Student: How can an antibody grip a site where small nonpolar patches lie among exposed backbone groups and side chains of both charges? The target is a putative bacterial pterin-4-alpha-carbinolamine dehydratase.

Its sequence is: MRRRILLSGLAVTGLMGATANGANANNGKLNPQQLAQIVPQGWQVIAGKKLSREFKFKDFVQAFGFMTKVGIAAEKLEHHPEWLNIYNSVSIDLTTHDAGGITSLDIELATKINALL

The starting antibody Fv is: VH: EVQLQESGPSLVKPSQTLSLTCSVTGDSITSDDWSWIRKFPGNKLEYMGYIDYDGSTYYHPSLKSRISITRDTSKNQYYLQLNSVTTEDTATYYCASLRKFVWGAGTTVTVSS VL: DIVLTQSPATLSVTPGDSVSLSCRASQSVANQLHWYQQKSHESPRLLIKYANTLESGIPSRFSGSGSGTDFTLSINSVETEDFGMYFCQQTVSLNVTFGGGTKLEIK

This is the structural model for those sequences.
Amino acid sequence: MRRRILLSGLAVTGLMGATANGANANNGKLNPQQLAQIVPQGWQVIAGKKLSREFKFKDFVQAFGFMTKVGIAAEKLEHHPEWLNIYNSVSIDLTTHDAGGITSLDIELATKINALL
Amino acid sequence: EVQLQESGPSLVKPSQTLSLTCSVTGDSITSDDWSWIRKFPGNKLEYMGYIDYDGSTYYHPSLKSRISITRDTSKNQYYLQLNSVTTEDTATYYCASLRKFVWGAGTTVTVSS
Amino acid sequence: DIVLTQSPATLSVTPGDSVSLSCRASQSVANQLHWYQQKSHESPRLLIKYANTLESGIPSRFSGSGSGTDFTLSINSVETEDFGMYFCQQTVSLNVTFGGGTKLEIK
């Protein structure tokens, strides 16, 4: 069984964003100033709680293949998306429930998902 | 196509509880996050909070002591309850999906004696 | 809270004029800035999402630009159906906020 990984790269990102007024990464949650600097291209921040993005593909096979690649990336990070697939559409939400918001893990997974396109 | 429709009273007396219903069609309320937003006289918009697909809620800090957002998945509806209203709560209330950028038609509520 | 300041408050124009509406954020919102139109007795209508992405079905005379703190909605050659209120919205914070609006009215 793999241990739940708090990625060491998170500390660097957290340090860049932890300069804001007491909105620190104590539970890993990013504040609005940190989010504004590091939100990956194409992702929406929903009320500071979730990163969200919708993907459309040619058909179901392409959508399912994409989800399989995302699943592999998510498992390696031990951080998993909340998502919905309808035919050629995949909607992905990323949040860290224990933190009550968005952490560096969500940012990292969103970045890896973008690279799979 | 998702559609949202607010319903409830148009007049509420001060100190009472404002209760509104949002009826959602074209999508399941468990497949998205659903918000309440209000527009005051003078066109100022205020985000009130949301209920997400699993029933977790977020409330604007200024309303946190008075607001409750709930849902009934069997009716595909979600609800706003705002306690202890004053005339400053007079507004047009909208239900909305921030993810889909879709708003209901709005319902105007006047708080008056 | 992230304050969105829209200017001007009112813009009086003749159909055919080209206009720019400003939205300034009190701190960076990256590209998480959206523009809506609202006509009297109607719900808000999305025009531009993510600062510069035109929503499907919105006329190409609308465009958005900017990032970070300074954003502009441009309307090239205003048409009579464009009169109404325009709002910006940021979604980067837990406390989602809106600008105070710009009223576009006929001169």

Tutor: It has to cover the nonpolar surface while finding partners for any polar groups it buries. All structures and outcomes here are a prediction model's view of the interface, not laboratory measurements.

Numbering is sequential along each chain. Binder residues carry VH or VL, and the rest belong to the target. Each mutant is compared with the parent sequence, meaning the best design so far.

Student: What does VL H34Q do?

Tutor: It ranks better and becomes the parent sequence. The histidine in CDR-L1 only grazes target Q44, and glutamine has no steady contact. VH L98 gains contact with target I46, so the benefit may be indirect.

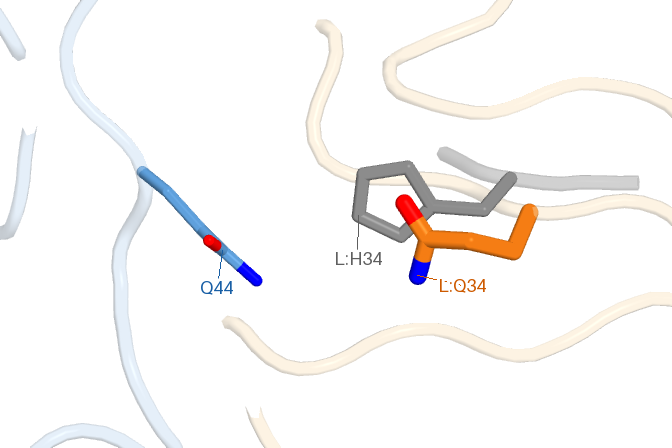
VL H34Q near target Q44, with the old side chain gray, the new one orange and target residues blue. In every panel, a dashed line is a polar contact in that particular model; a bond that most other predictions lack is treated as absent in the text.

Student: And VL S93H, in CDR-L3?

Tutor: This is expected to be a much weaker binder, so serine stays. It rests against target P32, whereas the histidine mutant cannot be placed reliably. Perhaps there is too little room for a ring.

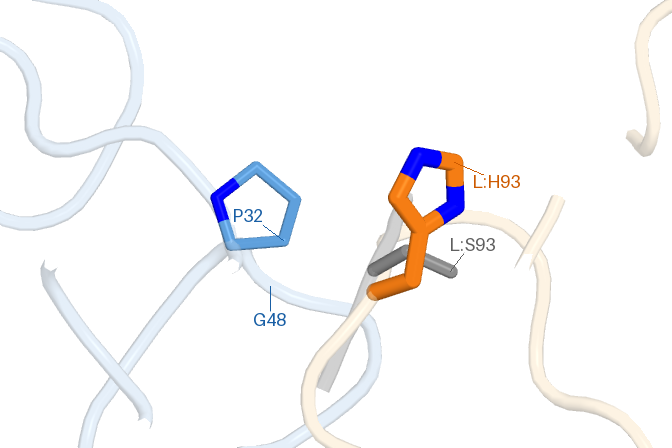
VL S93H beside target P32 and G48.

Student: What about its neighbours, VL V92L + VL L94Q?

Tutor: The modelled interaction gets stronger, and both changes carry forward. VL L92 keeps valine's contact with target P32 and its backbone hydrogen bond to G48, while also reaching A36 and V45. VL Q94 gives up leucine's contact with target K49, hydrogen-bonds to K29 and lies against G48. Wider nonpolar coverage and a new polar partner could each help, but their effects are not separated.

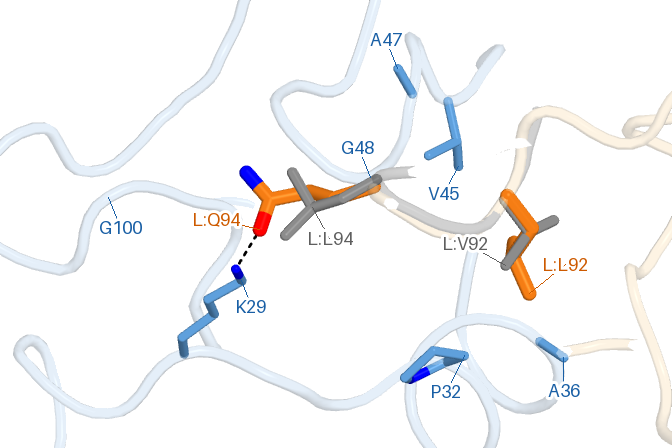
VL V92L + VL L94Q among target K29, P32, A36, V45 and G48.

Student: How does VL Y50T fare?

Tutor: It is expected to enhance affinity, and it is kept. Both side chains touch target Q44 from CDR-L2. Elsewhere, VH Y53, VH L98 and VH F101 gain contacts with target R4, I46 and Q44, respectively. The smaller residue may let VH settle closer.

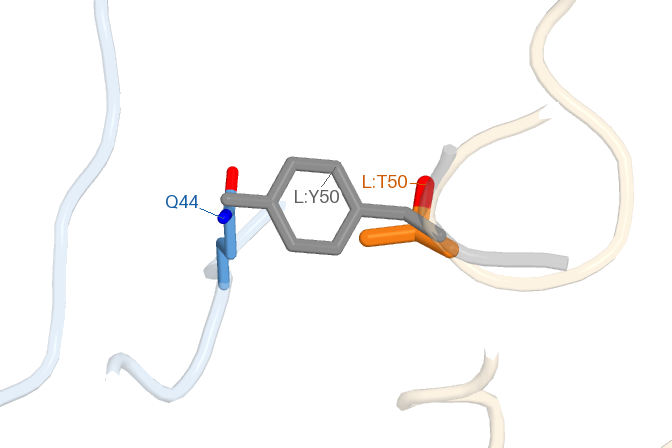
VL Y50T at target Q44, with the old binder overlaid on the new pose.

Student: What happens with VL T50Y + VL L92V + VL Q94P?

Tutor: The mutant ranks worse and is dropped. Tyrosine still meets target Q44, but valine loses leucine's reach to L35, A36 and V45, and proline cannot keep the hydrogen bond to K29. Any of the three changes could contribute.

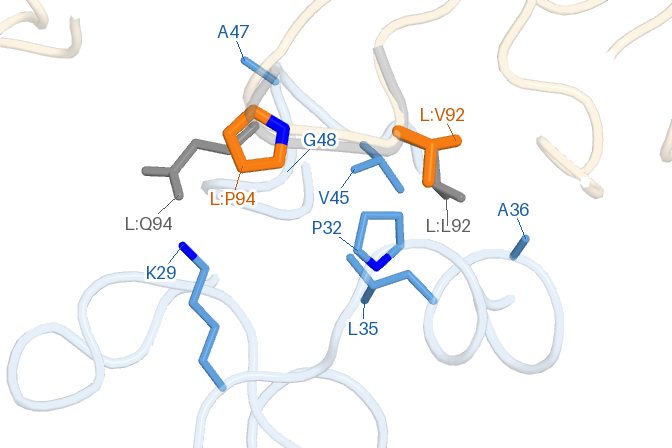
VL L92V + VL Q94P with target K29, P32, L35, A36 and V45.

Student: Moving to CDR-H3, what about VH R99Y?

Tutor: It ranks about the same, so the parent sequence stands. Arginine forms a salt bridge with target D93 but sits near the positive R4 and K50. Tyrosine hydrogen-bonds to D93 and lies against I46. Losing the salt bridge seems to balance the added packing and relief from repulsion.

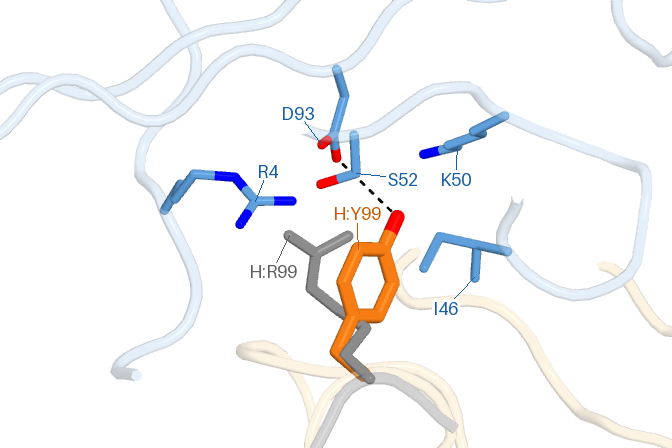
VH R99Y among target R4, I46, K50 and D93.

Student: And VH Y53K + VH R99Y + VL Q34H?

Tutor: Together they are expected to give a stronger binder, which becomes the parent sequence. In CDR-H2, VH Y53 touches target R4 and hydrogen-bonds to E82; lysine instead forms a salt bridge with D93, despite nearby K50. VH Y99 again meets I46 and hydrogen-bonds to D93, while the restored VL H34 has no steady contact. Lysine plausibly replaces the charge pairing that arginine supplied, though no mutant isolates it.

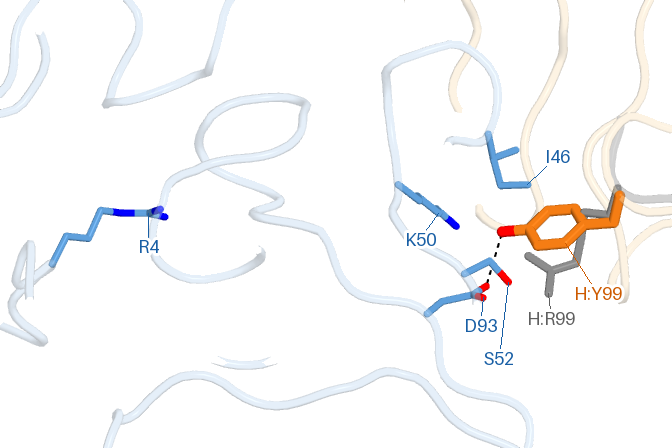
The VH R99Y change of this mutant, with target I46, K50, S52 and D93.

Student: What comes of VH Y50G + VL S93F?

Tutor: Predicted affinity falls sharply, and neither is kept. Glycine removes the CDR-H2 ring that covers target A47 and K49. VL F93 still touches P32, but neighbouring VL Q94 loses its hold on K29 and G48. Both a gap and crowding may be involved.

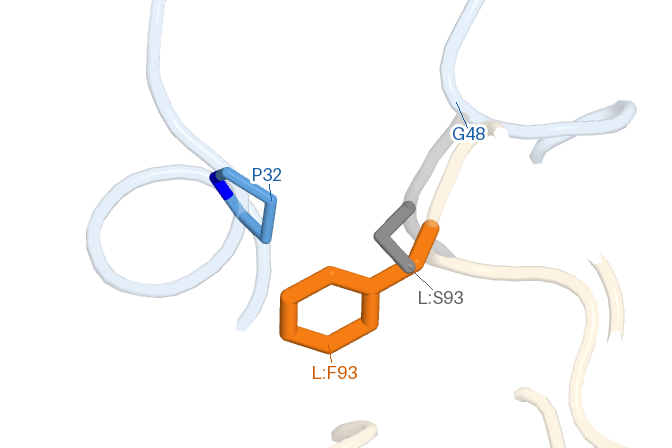
VL S93F next to target P32 and G48.

Student: How about VH Y50D + VL V29Y + VL Q94V?

Tutor: The modelled interaction gets weaker, leaving the parent sequence in place. Aspartate makes a salt bridge with target K49 but gives up tyrosine's packing, and valine loses the hydrogen bond to K29. VL position 29 only brushes A36 either way. The new charge pair apparently fails to cover the losses.

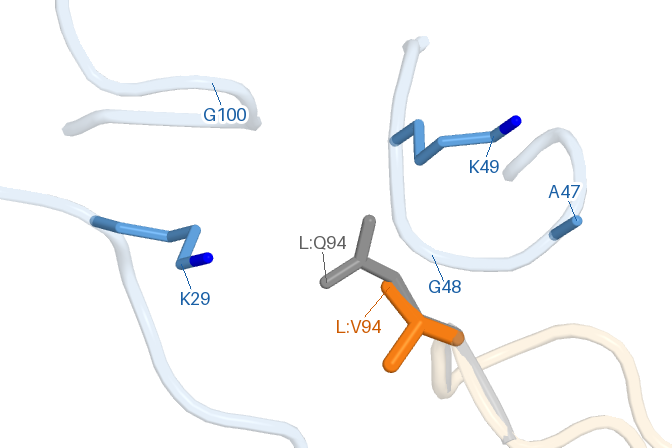
VL Q94V with target K29, A47, G48 and K49.

Student: What of VH D52G + VL T50R + VL S93T?

Tutor: That combination is expected to reduce affinity and is set aside. Glycine removes a salt bridge with target K49, although arginine adds a hydrogen bond to Q44 and threonine maintains contact with P32. The missing bridge is one possible cause, and threonine's extra bulk is another.

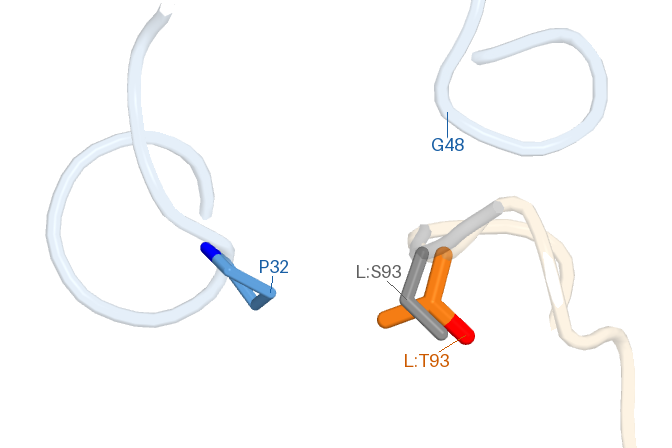
VL S93T alongside target P32 and G48.

Student: What does VH Y99F do?

Tutor: It ranks worse, so tyrosine stays. Phenylalanine retains contact with target I46 and touches K50, but it lacks the hydroxyl that bonds to D93. Since arginine also engages D93 and does about as well as tyrosine, this position seems to need a partner for that carboxylate.

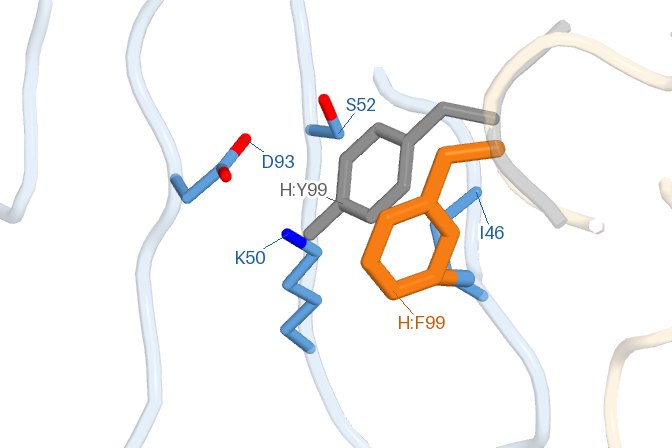
VH Y99F among target I46, K50, S52 and D93.

Student: And VL L92Q?

Tutor: A far weaker binder is expected, and leucine is retained. It sits against target P32, L35 and A36, a nonpolar helical patch. The mutant's placement is too uncertain to assign contacts, but burying an amide there would probably cost hydrogen bonds to water without replacing them.

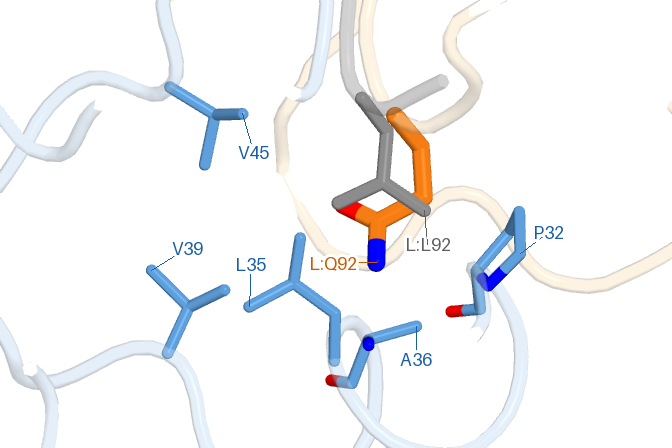
VL L92Q overlaid on the earlier design's pose, near target P32, L35 and A36.

Student: How does VH K53Q + VL V29L + VL S93F compare?

Tutor: It ranks far worse and is discarded. Glutamine loses the salt bridge to target D93, while VL L29, like valine, only skims A36. With phenylalanine at VL position 93, VL Q94 again loses K29 and G48. That recurrence suggests the ring disturbs the loop, though the lost charge may matter too.

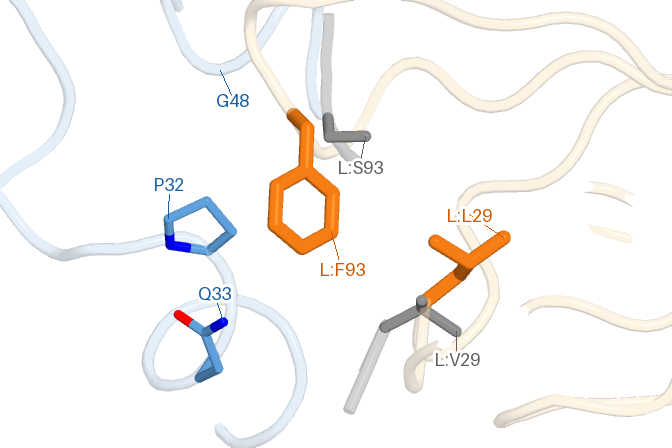
VL S93F + VL V29L with target P32, Q33 and G48.

Student: What happens with VH D54G + VH L98Y + VL S93M?

Tutor: The modelled interaction gets much weaker, so none carries forward. In the parent sequence, VH D54 lies near the like-charged target E82, VH L98 covers I46 and A47, and VL S93 touches P32. The mutant has no dependable pose. I can only infer that two larger side chains outweigh any relief from repulsion.

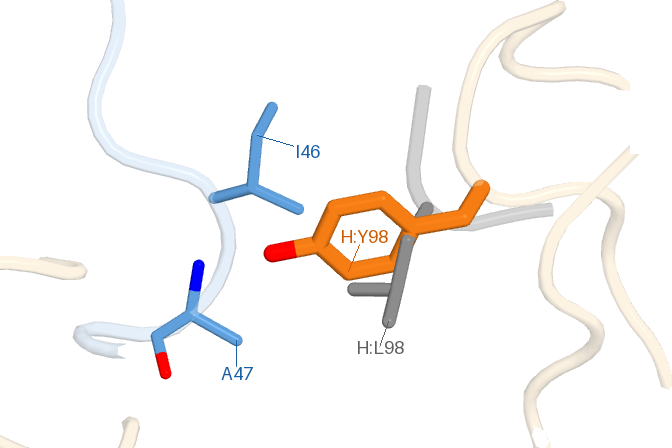
VH L98Y overlaid on the earlier design's pose, beside target I46 and A47.

Student: What about VL Q32E + VL T91S?

Tutor: They are expected to reduce affinity greatly, and both are dropped. VL Q32 hydrogen-bonds to the backbone of target W43 and V45, whereas glutamate keeps only the V45 bond. Serine preserves threonine's bonds to the backbone of V45, A47 and G48. Farther away, VH Y50 and VH L98 lose A47, and VH Y99 loses its bond to D93. Glutamate's lack of a hydrogen-bond donor may matter, but so may the methyl group that serine lacks.

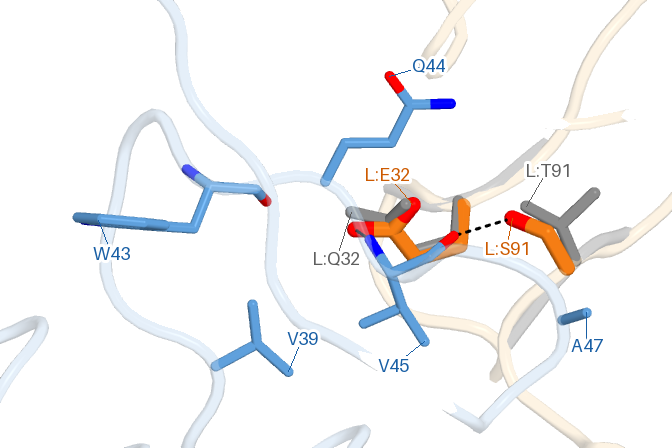
VL Q32E + VL T91S along target W43, Q44, V45 and A47.

Student: And VH F101L + VL V29P?

Tutor: Predicted affinity is essentially unchanged, and the parent sequence stays. Leucine touches target Q44 more lightly than phenylalanine does, and proline loses valine's faint contact with A36. These contacts may be dispensable, or offset by gains such as a backbone hydrogen bond from VH Y99 to Q44.

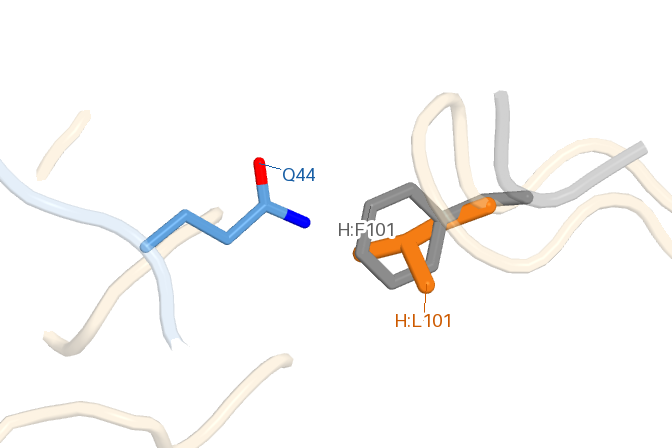
VH F101L near target Q44.

Student: How does VL A30L fare?

Tutor: It ranks far worse, so alanine remains. Leucine keeps the contact with target A36 and adds V39, while VH F101 loses Q44. The contacts do not explain so large a drop; CDR-L1 may simply have little room here.

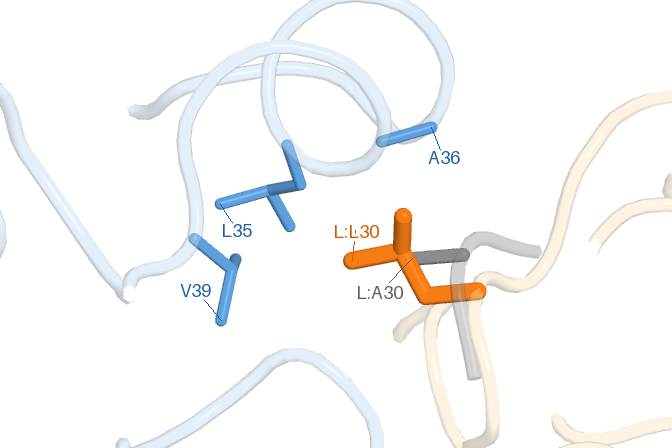
VL A30L facing target L35, A36 and V39.

Student: What comes of VL S28I + VL Q32L + VL T50Y?

Tutor: This mutant is expected to be a much weaker binder and is not adopted. Its position on the target is unresolved. In the parent sequence, VL S28 grazes A36 and VL T50 meets Q44. Leucine cannot reproduce the side-chain hydrogen bonds of VL Q32, and tyrosine reverses an earlier favourable change, so both are plausible causes.

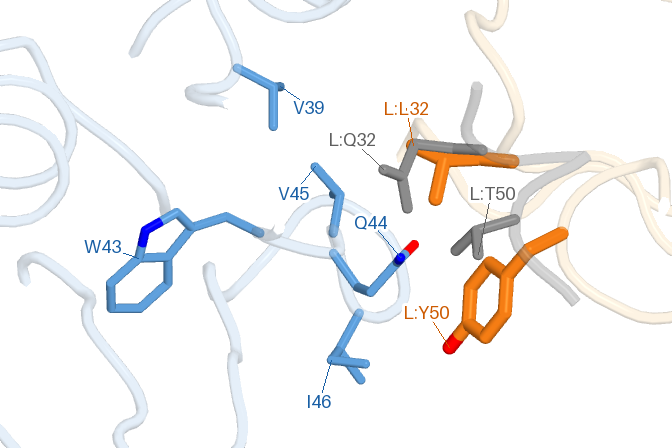
VL Q32L + VL T50Y with target W43, Q44, V45 and I46.

Student: Which design ranks best overall?

Tutor: The one carrying VH Y53K + VH R99Y + VL Y50T + VL V92L + VL L94Q, which ranks far better than the start.

Its sequence is: VH: EVQLQESGPSLVKPSQTLSLTCSVTGDSITSDDWSWIRKFPGNKLEYMGYIDKDGSTYYHPSLKSRISITRDTSKNQYYLQLNSVTTEDTATYYCASLYKFVWGAGTTVTVSS VL: DIVLTQSPATLSVTPGDSVSLSCRASQSVANQLHWYQQKSHESPRLLIKTANTLESGIPSRFSGSGSGTDFTLSINSVETEDFGMYFCQQTLSQNVTFGGGTKLEIK

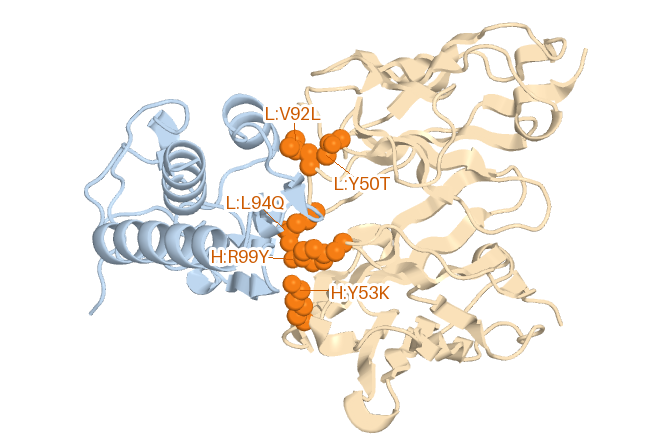
The whole final complex, with the target pale blue, the binder pale orange and side chains that differ from the start as orange spheres.

Student: So what does this target want from a binder?

Tutor: The predictions favor hydrogen bonds to the exposed target backbone between W43 and G48, supplied by VL Q32 and VL T91, with nonpolar cover around them. VL L92 suits the helical patch at P32, L35 and A36, while VH L98 and VH Y50 together cover I46 and A47.

They also favor partners for the target's charges: VH K53 and the hydroxyl of VH Y99 for D93, VH D52 for K49, and VL Q94 for K29. Of these, only the hydroxyl is tested in isolation.

Small side chains are preferred at VL A30, VL T50 and VL S93. The predictions argue against adding bulk there, putting a polar amide at VL position 92, or removing the hydrogen-bond donor at VH position 99. Less directly, they also caution against replacing the amide of VL Q32 or the ring of VH Y50.